Biochemist: The target is phosphinothricin acetyltransferase from Chloroflexota, and the starting design is a 74-residue minibinder.

Target sequence: MRIDIVTQADVELYEAFQRLVPQLTDNNPPPSLDDLADLVRDAASTLMIARDADGKIVGALTLSVYRVPTGIRSIIEDVIVDNTARGQGIGEALMKRAIEIAREKGAQNISLTSNPMREAANRLYLRVGFKKRETNAYQMKL

Starting binder: GDREYEARLDRLRRRYLRKDLVVFRAKLEVRAAGGPDAEEQLRALKAMSRRLTEERWEFRKEMKAEHEREKAAQ

Predicted complex (target, then binder):
């Protein structure tokens, strides 16, 4: 299993996200090739993928690192592990690589949010060193 | 059945990939040329890409609903 940082959008990446995104959510369309190209070019975003022994893309994670007046922060979004590849430490490997990159970029912390119903994912976050925060999360649809 | 449904999804995916490639290549050409209208052209191409994504998503939802109705009728 290998973790790669994506530097170019291509057909392989597009096909992988058509397969992976429906396993994460039914509320958003899988990205177009143009969406992926924009993501890869975005300076604040790092898209990484996990490949199995055969080279198939079986996981993905997006890390955002950004500046605010009080420092450099980071957030993990859209962690996906292919259902057929679960139980092989892929989620943990993606998370550890993201933490390493955030540290290299000078981020003071790394955050994520998670549905409380995703018990296995939540156990993983605690195992890799995240702590549950006691704070309110507010969202407005635009 | 399920095999026919999956084949329809695959055809939809391939159809929209071809359209996406047209937009992707067009944006590369606009960036390489760099003319005075480049930003306007890129915005128009992004809008086209968004429309293609919406169309694909609507077709996929219709296909899923039709499939579910066919399964329920059996």
């Amino acid at each position: 299993m290998r973790i790669d940082i994506v530097t170019q959008a291509d057909v392989e990446l597009y096909e992988a996200f058509q397969r992976l995104v429906p396993q994460l959510t039914d509320n958003n369309p899988p990205p177009s090739l143009d969406d992926l190209a924009d993501l890869v070019r975005d300076a604040a975003s790092t898209l990484m993928i996990a490949r199995d022994a055969d080279g198939k893309i079986v996981g993905a994670l997006t890390l955002s690192v950004y500046r605010v007046p009080t420092g450099i922060r980071s957030i993990i979004e859209d962690v996906i592990v292919d259902n057929t590849a679960r139980g092989q430490g892929i989620g943990e490997a993606l998370m550890k690589r993201a933490i390493e990159i955030a540290r290299e970029k000078g981020a003071q912390n790394i955050s994520l949010t998670s549905n409380p119903m995703r018990e296995a994912a939540n156990r993983l976050y605690l195992r890799v060193g995240f702590k549950k925060r006691e704070t309110n999360a507010y969202q407005m649809k635009l | 059945g399920d095999r026919e449904y999956e084949a329809r999804l695959d055809r939809l995916r391939r159809r929209y990939l071809r359209k996406d490639l047209v937009v992707f290549r067009a944006k590369l050409e606009v960036r390489a040329a760099g003319g005075p209208d480049a930003e306007e052209q890129l915005r128009a191409l992004k809008a086209m890409s968004r429309r293609l994504t919406e169309e694909r998503w609507e077709f996929r939802k219709e296909m899923k609903a039709e499939h579910e109705r066919e399964k329920a009728a059996q």

Where do they meet?

Structural biologist: Two binder helices lie against a site with a helical stretch from Val11 to Pro22, a proline-rich loop from Thr25 to Ser32, and an acidic helix beginning at Leu33. Everything I say about structures and binding outcomes comes from computation, not measurement.

Biochemist: Each variant mutates the best binder so far, the incumbent, and is compared with it. What do L21M and K46W do?

Structural biologist: Leu21, on the binder's first helix, touches target Leu33. Lys46, on its second, forms salt bridges with target Asp34, Asp35 and Asp38. The pair is predicted to be very harmful, leaving no reliable binding pose. Losing a positive charge beside that acidic patch is a plausible cause, though neither mutation is isolated.

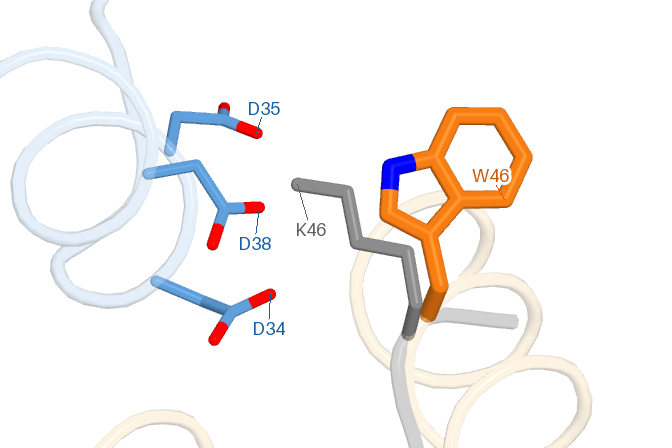
Binder mutation K46W beside target Asp34, Asp35 and Asp38, with the old side chain gray, the new one orange and target residues blue. Here and below, any dashes link polar atoms that lie close in one sampled model; the text goes by what most predictions agree on, which may be fewer bonds.

Biochemist: How about L17Y with R56F?

Structural biologist: Binder Leu17, on the first helix, rests against target Val11 and Tyr14. Arg56, on the second, hydrogen-bonds to target Gln18 and the Pro30 backbone. This variant comes out far behind in the prediction, with no dependable placement. Tyrosine may be too bulky, and phenylalanine cannot make arginine's hydrogen bonds.

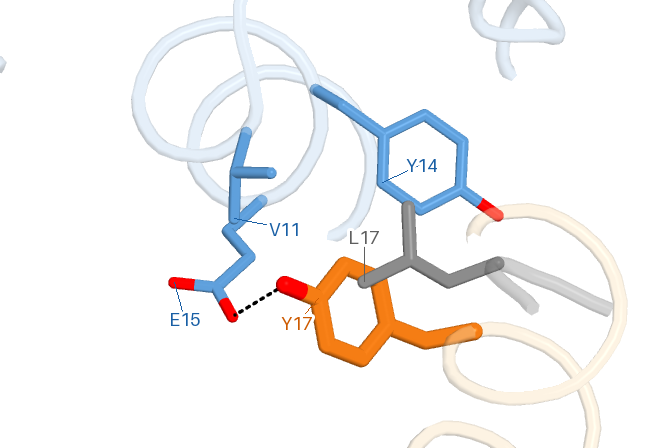
Binder mutation L17Y with target Val11, Tyr14 and Glu15.

Biochemist: And T53H with R60Q?

Structural biologist: Both sit on the binder's second helix, where Thr53 touches target Pro29 and Arg60 touches target Pro22. The variant is predicted to bind much more weakly. Its pose is too uncertain to show which mutation is responsible.

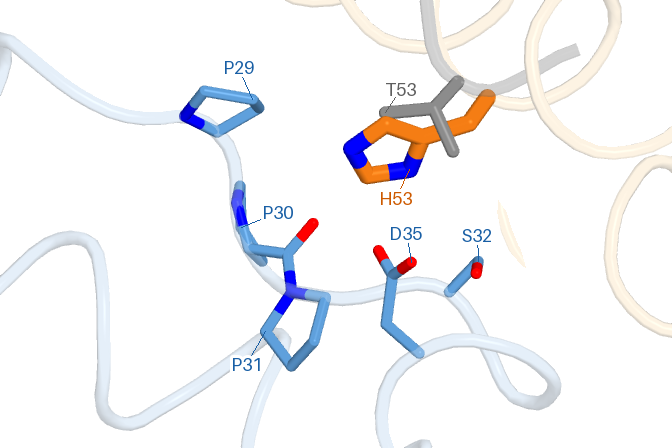
Binder mutation T53H with target Pro29 through Ser32 and Asp35.

Biochemist: What does T53Q do alone?

Structural biologist: It replaces that same threonine against target Pro29, and is predicted to be strongly harmful. No clear pose emerges. I infer that, among these neighbours, a longer side chain fits poorly beside the loop.

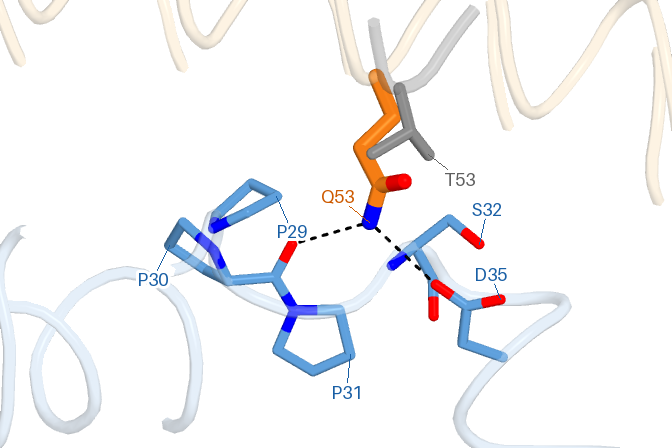
Binder mutation T53Q with target Pro29 through Ser32 and Asp35.

Biochemist: What about K46R with R56D?

Structural biologist: Binder Lys46 pairs with the target's aspartates, and binder Arg56 bonds to target Gln18 and Pro30. Predicted binding is far weaker, and the binder has no settled position. K46R keeps its charge while R56D reverses one and shortens the reach, so I suspect R56D, without being able to separate them.

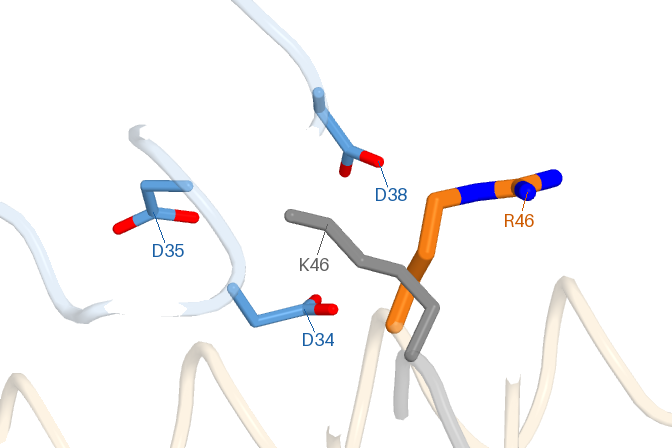
Binder mutation K46R with target Asp34, Asp35 and Asp38.

Biochemist: And K27H with W57L?

Structural biologist: Lys27, on the binder's first helix, forms salt bridges with target Asp34 and Asp38. Trp57, on its second, covers target Asp26, Asn28, Pro29 and Pro30. The prediction puts this variant far behind, without a trustworthy complex. Leucine may be too small to replace a broad ring against prolines, and histidine is mostly uncharged.

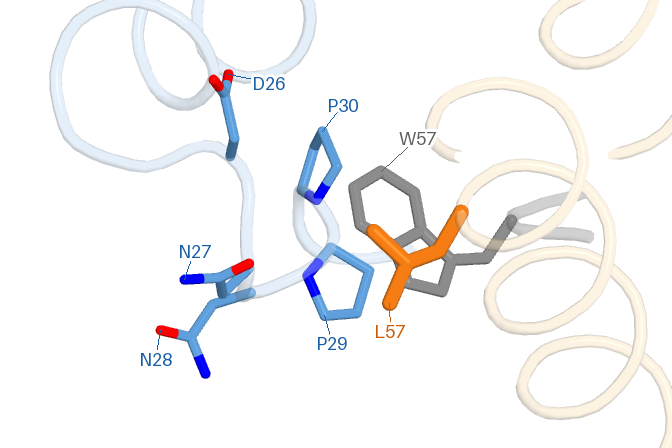
Binder mutation W57L with the target loop from Asp26 to Pro30.

Biochemist: What happens with R13Y and K46E?

Structural biologist: Arg13, on the binder's first helix, touches target Gln18 and forms a salt bridge with Glu15, while binder Lys46 faces the aspartates. The pair is predicted to be harmful. The new Tyr13 touches target Gln18 and makes a backbone hydrogen bond with Tyr14, but binder Glu46 finds no steady partner. Binder Asp20 and Ser49 also lose their hydrogen bonds to target Leu33 and Ser32, so charge repulsion may be loosening that region.

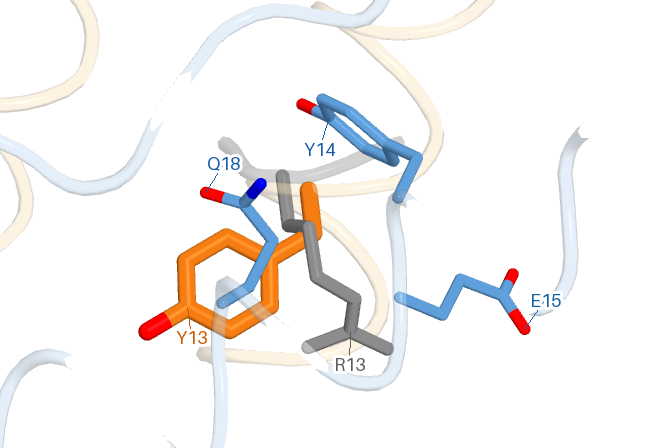
Binder mutation R13Y with target Tyr14, Glu15 and Gln18.

Biochemist: How do Y16V and R56Q fare?

Structural biologist: Tyr16, on the binder's first helix, only grazes target Tyr14, whereas binder Arg56 bonds to target Gln18 and Pro30. The variant is predicted to bind more weakly. Both new side chains merely brush the target, and binder Arg13 loses its salt bridge to target Glu15. The cost may lie in giving up arginine's hydrogen bonds with nothing to replace them.

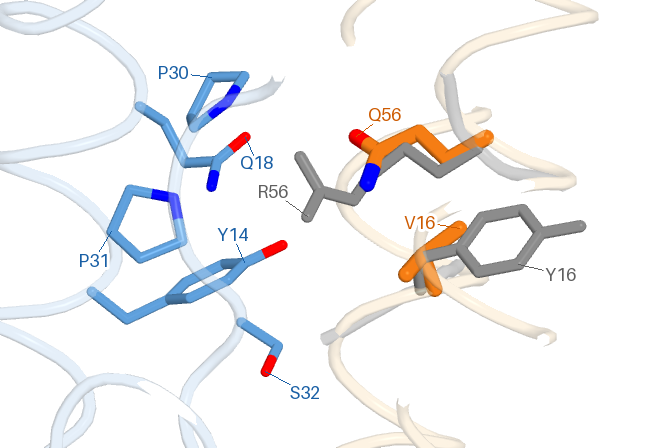
Binder mutations R56Q and Y16V with target Tyr14, Gln18 and Pro30 through Ser32.

Biochemist: What about L17V with L21I?

Structural biologist: Binder Leu17 meets target Val11 and Tyr14, and binder Leu21 meets target Leu33. These mutations are predicted to be very harmful, with no convincing pose. Both remain hydrophobic, but branching close to the backbone changes their shape and suits a helix less well, which may explain it.

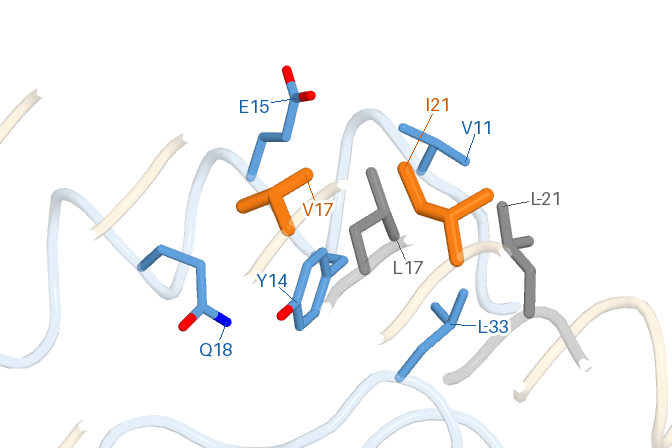
Binder mutations L17V and L21I with target Val11, Tyr14 and Leu33.

Biochemist: And L17F with R56T?

Structural biologist: These replace the leucine against target Val11 and Tyr14 and the arginine reaching target Gln18 and Pro30. The variant falls far behind in the prediction and cannot be placed reliably. Binder position 17 may prefer leucine's shape, but each replacement comes with another mutation.

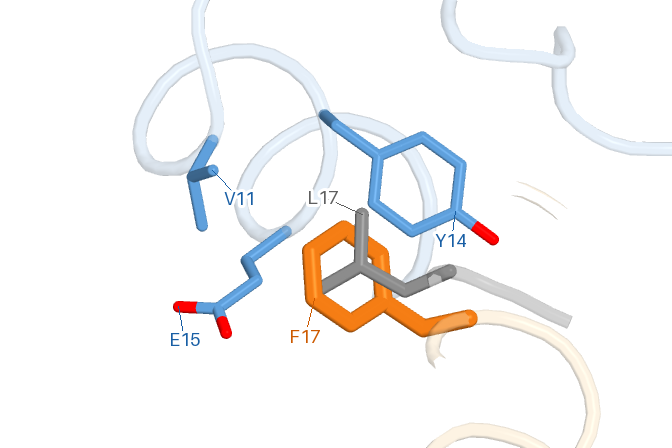
Binder mutation L17F with target Val11, Tyr14 and Glu15.

Biochemist: What does R13L do alone?

Structural biologist: It removes the arginine that touches target Gln18 and pairs with Glu15. This is predicted to be helpful, and the variant becomes the incumbent. Binder Leu13 rests on target Gln18 and makes a backbone hydrogen bond with Tyr14. Binder Arg56 switches from target Gln18 to Tyr14, binder Arg60 gains a bond to the target's Gln18 backbone, and binder Trp57 leaves target Asp26. The salt bridge seems dispensable, perhaps because exposed charges are already well served by water.

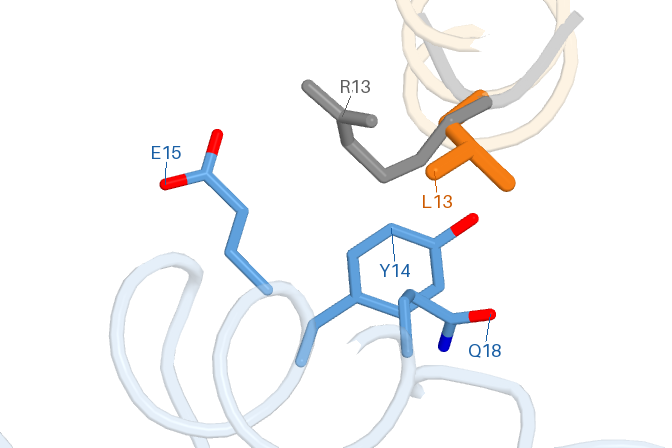
Binder mutation R13L with target Tyr14, Glu15 and Gln18.

Biochemist: With R13L carried forward, what do F24Y and T53Q do?

Structural biologist: Phe24, on the binder's first helix, lies against target Leu33 and Ala37, and binder Thr53 against target Pro29. Binding is predicted to be much weaker, with no well-defined pose. That resembles T53Q alone, so the tyrosine need not be the cause.

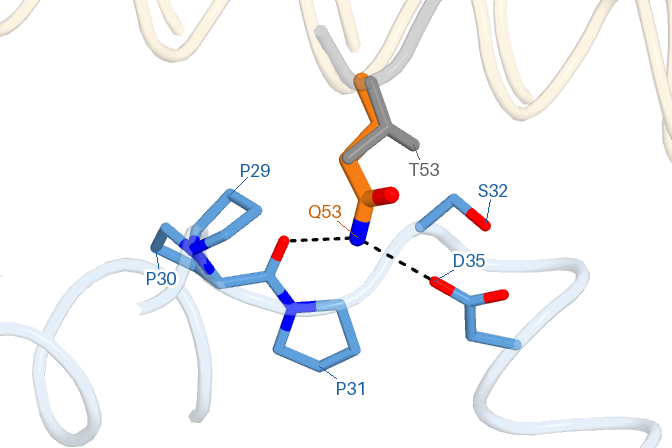
Binder mutation T53Q beside target Pro29 through Ser32 and Asp35.

Biochemist: And F24Y with D20M?

Structural biologist: Asp20, a helical turn from Phe24 on the binder, touches target Leu33 and hydrogen-bonds to its backbone, while the phenylalanine covers Leu33 and Ala37. The pair comes out far behind in the prediction. The new tyrosine keeps those contacts and adds target Asp34, but the methionine touches only target Ser32. Binder Leu21 shifts from target Leu33 to Val11, and binder Lys46 loses target Asp34. I suspect the lost backbone bond, which methionine is poorly suited to make.

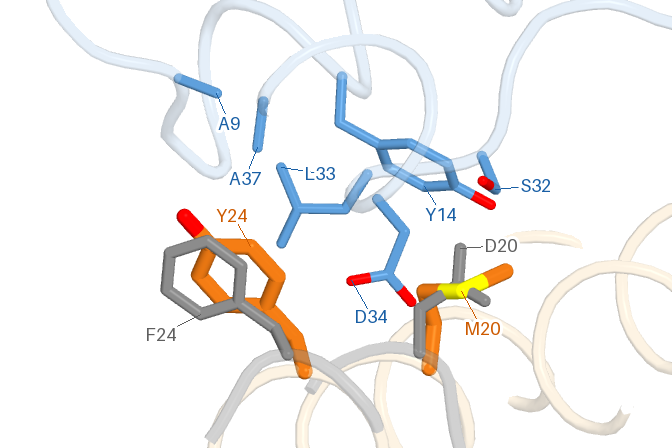
Binder mutations F24Y and D20M with target Ser32, Leu33, Asp34 and Ala37.

Biochemist: What about Y16M by itself?

Structural biologist: Binder Tyr16 has only a glancing contact with target Tyr14. Methionine there is predicted to be very harmful, and no reliable pose remains. The contacts do not explain this.

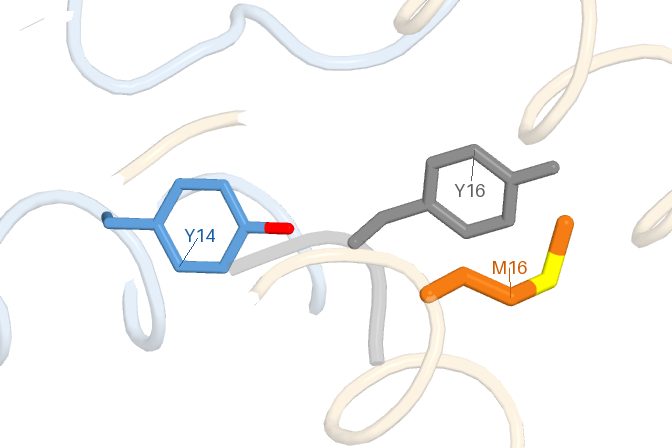
Binder mutation Y16M near target Tyr14, with the variant laid onto the earlier design's pose.

Biochemist: How do K27M and T53Q fare together?

Structural biologist: Binder Lys27 pairs with target Asp34 and Asp38, and binder Thr53 touches target Pro29. This variant is predicted to bind more tightly and becomes the incumbent. The new Gln53 keeps the Pro29 contact and hydrogen-bonds to target Asp35 and the Pro30 backbone. Binder Met27 still touches target Asp34, which gains a salt bridge with binder Arg31. Since T53Q fares badly in the earlier settings, K27M may let the helices settle where glutamine can reach its partners.

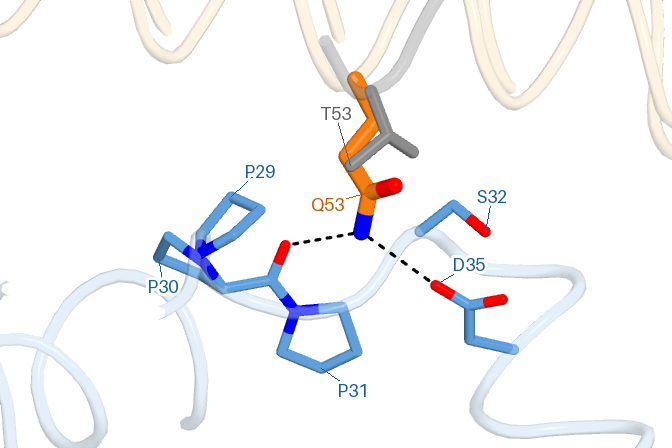
Binder mutation T53Q near target Pro29, Pro30 and Asp35.

Biochemist: On that incumbent, what do F24Y and R56L do?

Structural biologist: Binder Phe24 now touches target Leu33, Asp34 and Ala37, and binder Arg56 bonds to target Tyr14, Gln18 and the Pro30 backbone. The pair comes out ahead in the prediction, and both are kept. Tyrosine has the same partners as phenylalanine, while leucine hardly reaches the target. Binder Gln53 leaves target Pro29 and Asp35 and gains bonds to Tyr14, Gln18 and the Pro31 backbone. It seems to inherit arginine's role, which could explain why earlier variants lacking both Arg56 and Gln53 do poorly. Neither mutation can be credited alone.

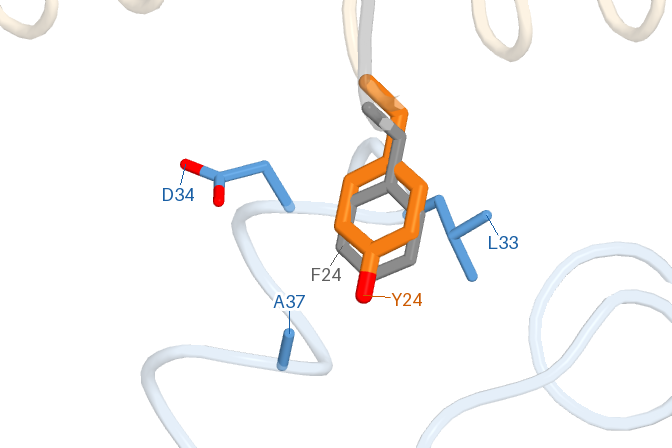
Binder mutation F24Y with target Leu33, Asp34 and Ala37.

Biochemist: What about Y24Q with L56A?

Structural biologist: Binder Tyr24 covers target Leu33, Asp34 and Ala37, and binder Leu56 skims target Tyr14 and Gln18. Predicted binding is far weaker, with no dependable pose. Losing the ring's packing is the likelier cause, although alanine might also remove support within the binder.

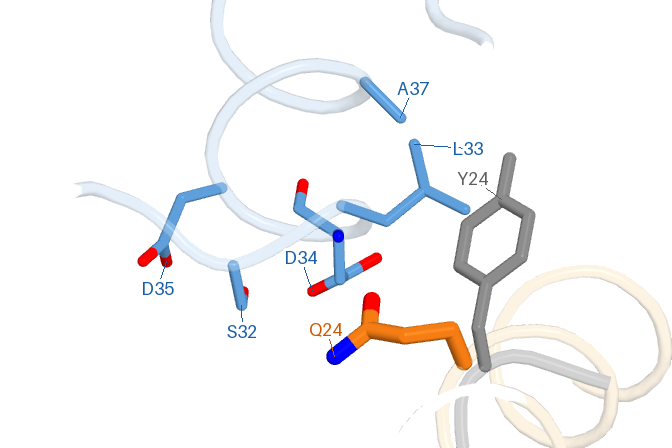
Binder mutation Y24Q near target Leu33, Asp34 and Ala37, with the variant laid onto the earlier design's pose.

Biochemist: And R15E with Y16G?

Structural biologist: On the binder's first helix, Arg15 has no lasting target contact and Tyr16 just brushes target Tyr14. The pair is predicted to be helpful and joins the incumbent. Neither new residue engages the target any further. Binder Asp20 gains contact with target Tyr14, and binder Gln53 loses its bond to target Gln18. Those shifts do not clearly explain the gain, especially as glycine usually destabilizes helices.

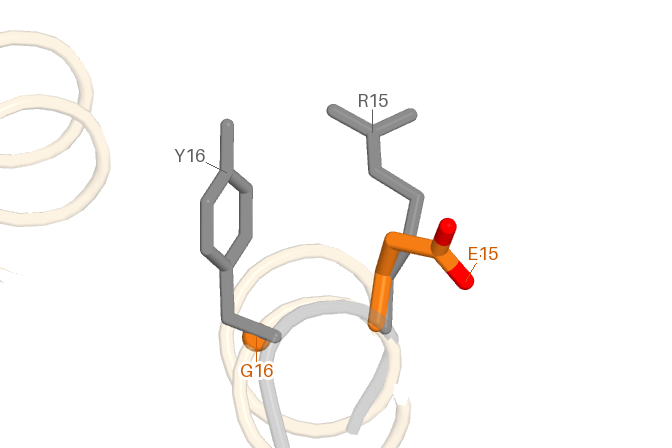
Binder mutations Y16G and R15E, with no target residue close enough to be drawn.

Biochemist: What does W57R do?

Structural biologist: Binder Trp57 now spans target Pro22, Asp26, Asn28, Pro29 and Pro30. The variant is predicted to bind more weakly, so the incumbent stays. Arginine hydrogen-bonds to the target's Asp26 backbone and touches Asn27, Asn28 and Pro29, but misses Pro22 and Pro30. A flat ring against prolines seems worth more here than the added hydrogen bond.

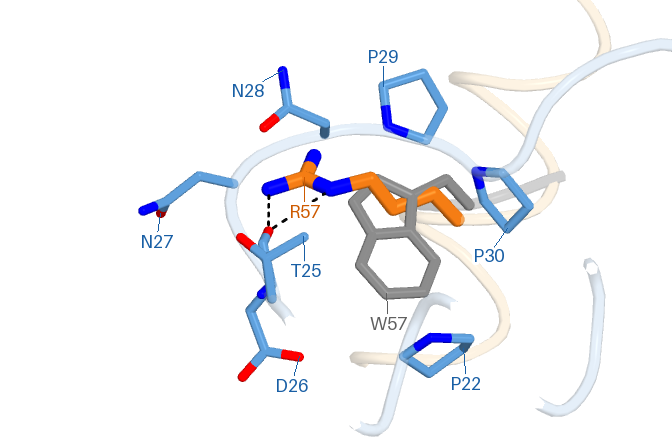
Binder mutation W57R with target Pro22 and Thr25 through Pro30.

Biochemist: Which design is best overall?

Structural biologist: The one carrying R13L, R15E, Y16G, F24Y, K27M, T53Q and R56L. It is predicted to bind much more tightly than the starting design, with a confidently modelled interface.

Final binder: GDREYEARLDRLLREGLRKDLVVYRAMLEVRAAGGPDAEEQLRALKAMSRRLQEELWEFRKEMKAEHEREKAAQ

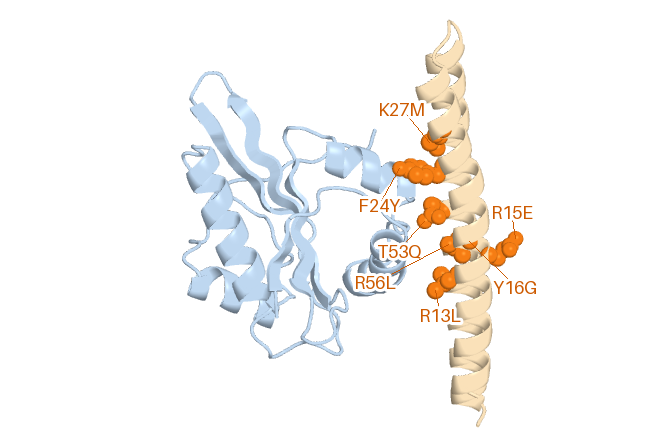
The whole final complex, with the target pale blue, the binder pale orange and side chains that differ from the start as orange spheres.

Biochemist: So what does this target want from a binder?

Structural biologist: On the binder's first helix, the predictions favor leucines at 17 and 21 against the target's Val11 and Tyr14 patch, an aspartate at 20 bonding to the target's Leu33 backbone, and an aromatic ring at 24 over target Leu33 and Asp34. Leucine is preferred to arginine at 13. Positive charges at binder positions 31 and 46 meet the acidic helix.

On the second helix, they favor serine at 49 bonding to target Ser32, tryptophan at 57 across the prolines, and arginine at 60 reaching the target's Gln18 backbone. Glutamine at 53 bonds to target Tyr14 and the loop backbone, but is favored only in designs that also carry Met27.

The predictions argue against a negative or bulky aromatic residue at binder position 46, losing the rings at 24 or 57, replacing Asp20 or the leucines at 17 and 21, and removing Arg56 without another hydrogen-bond donor in place. Much of that rests on paired mutations, so judge each side chain together with its neighbours.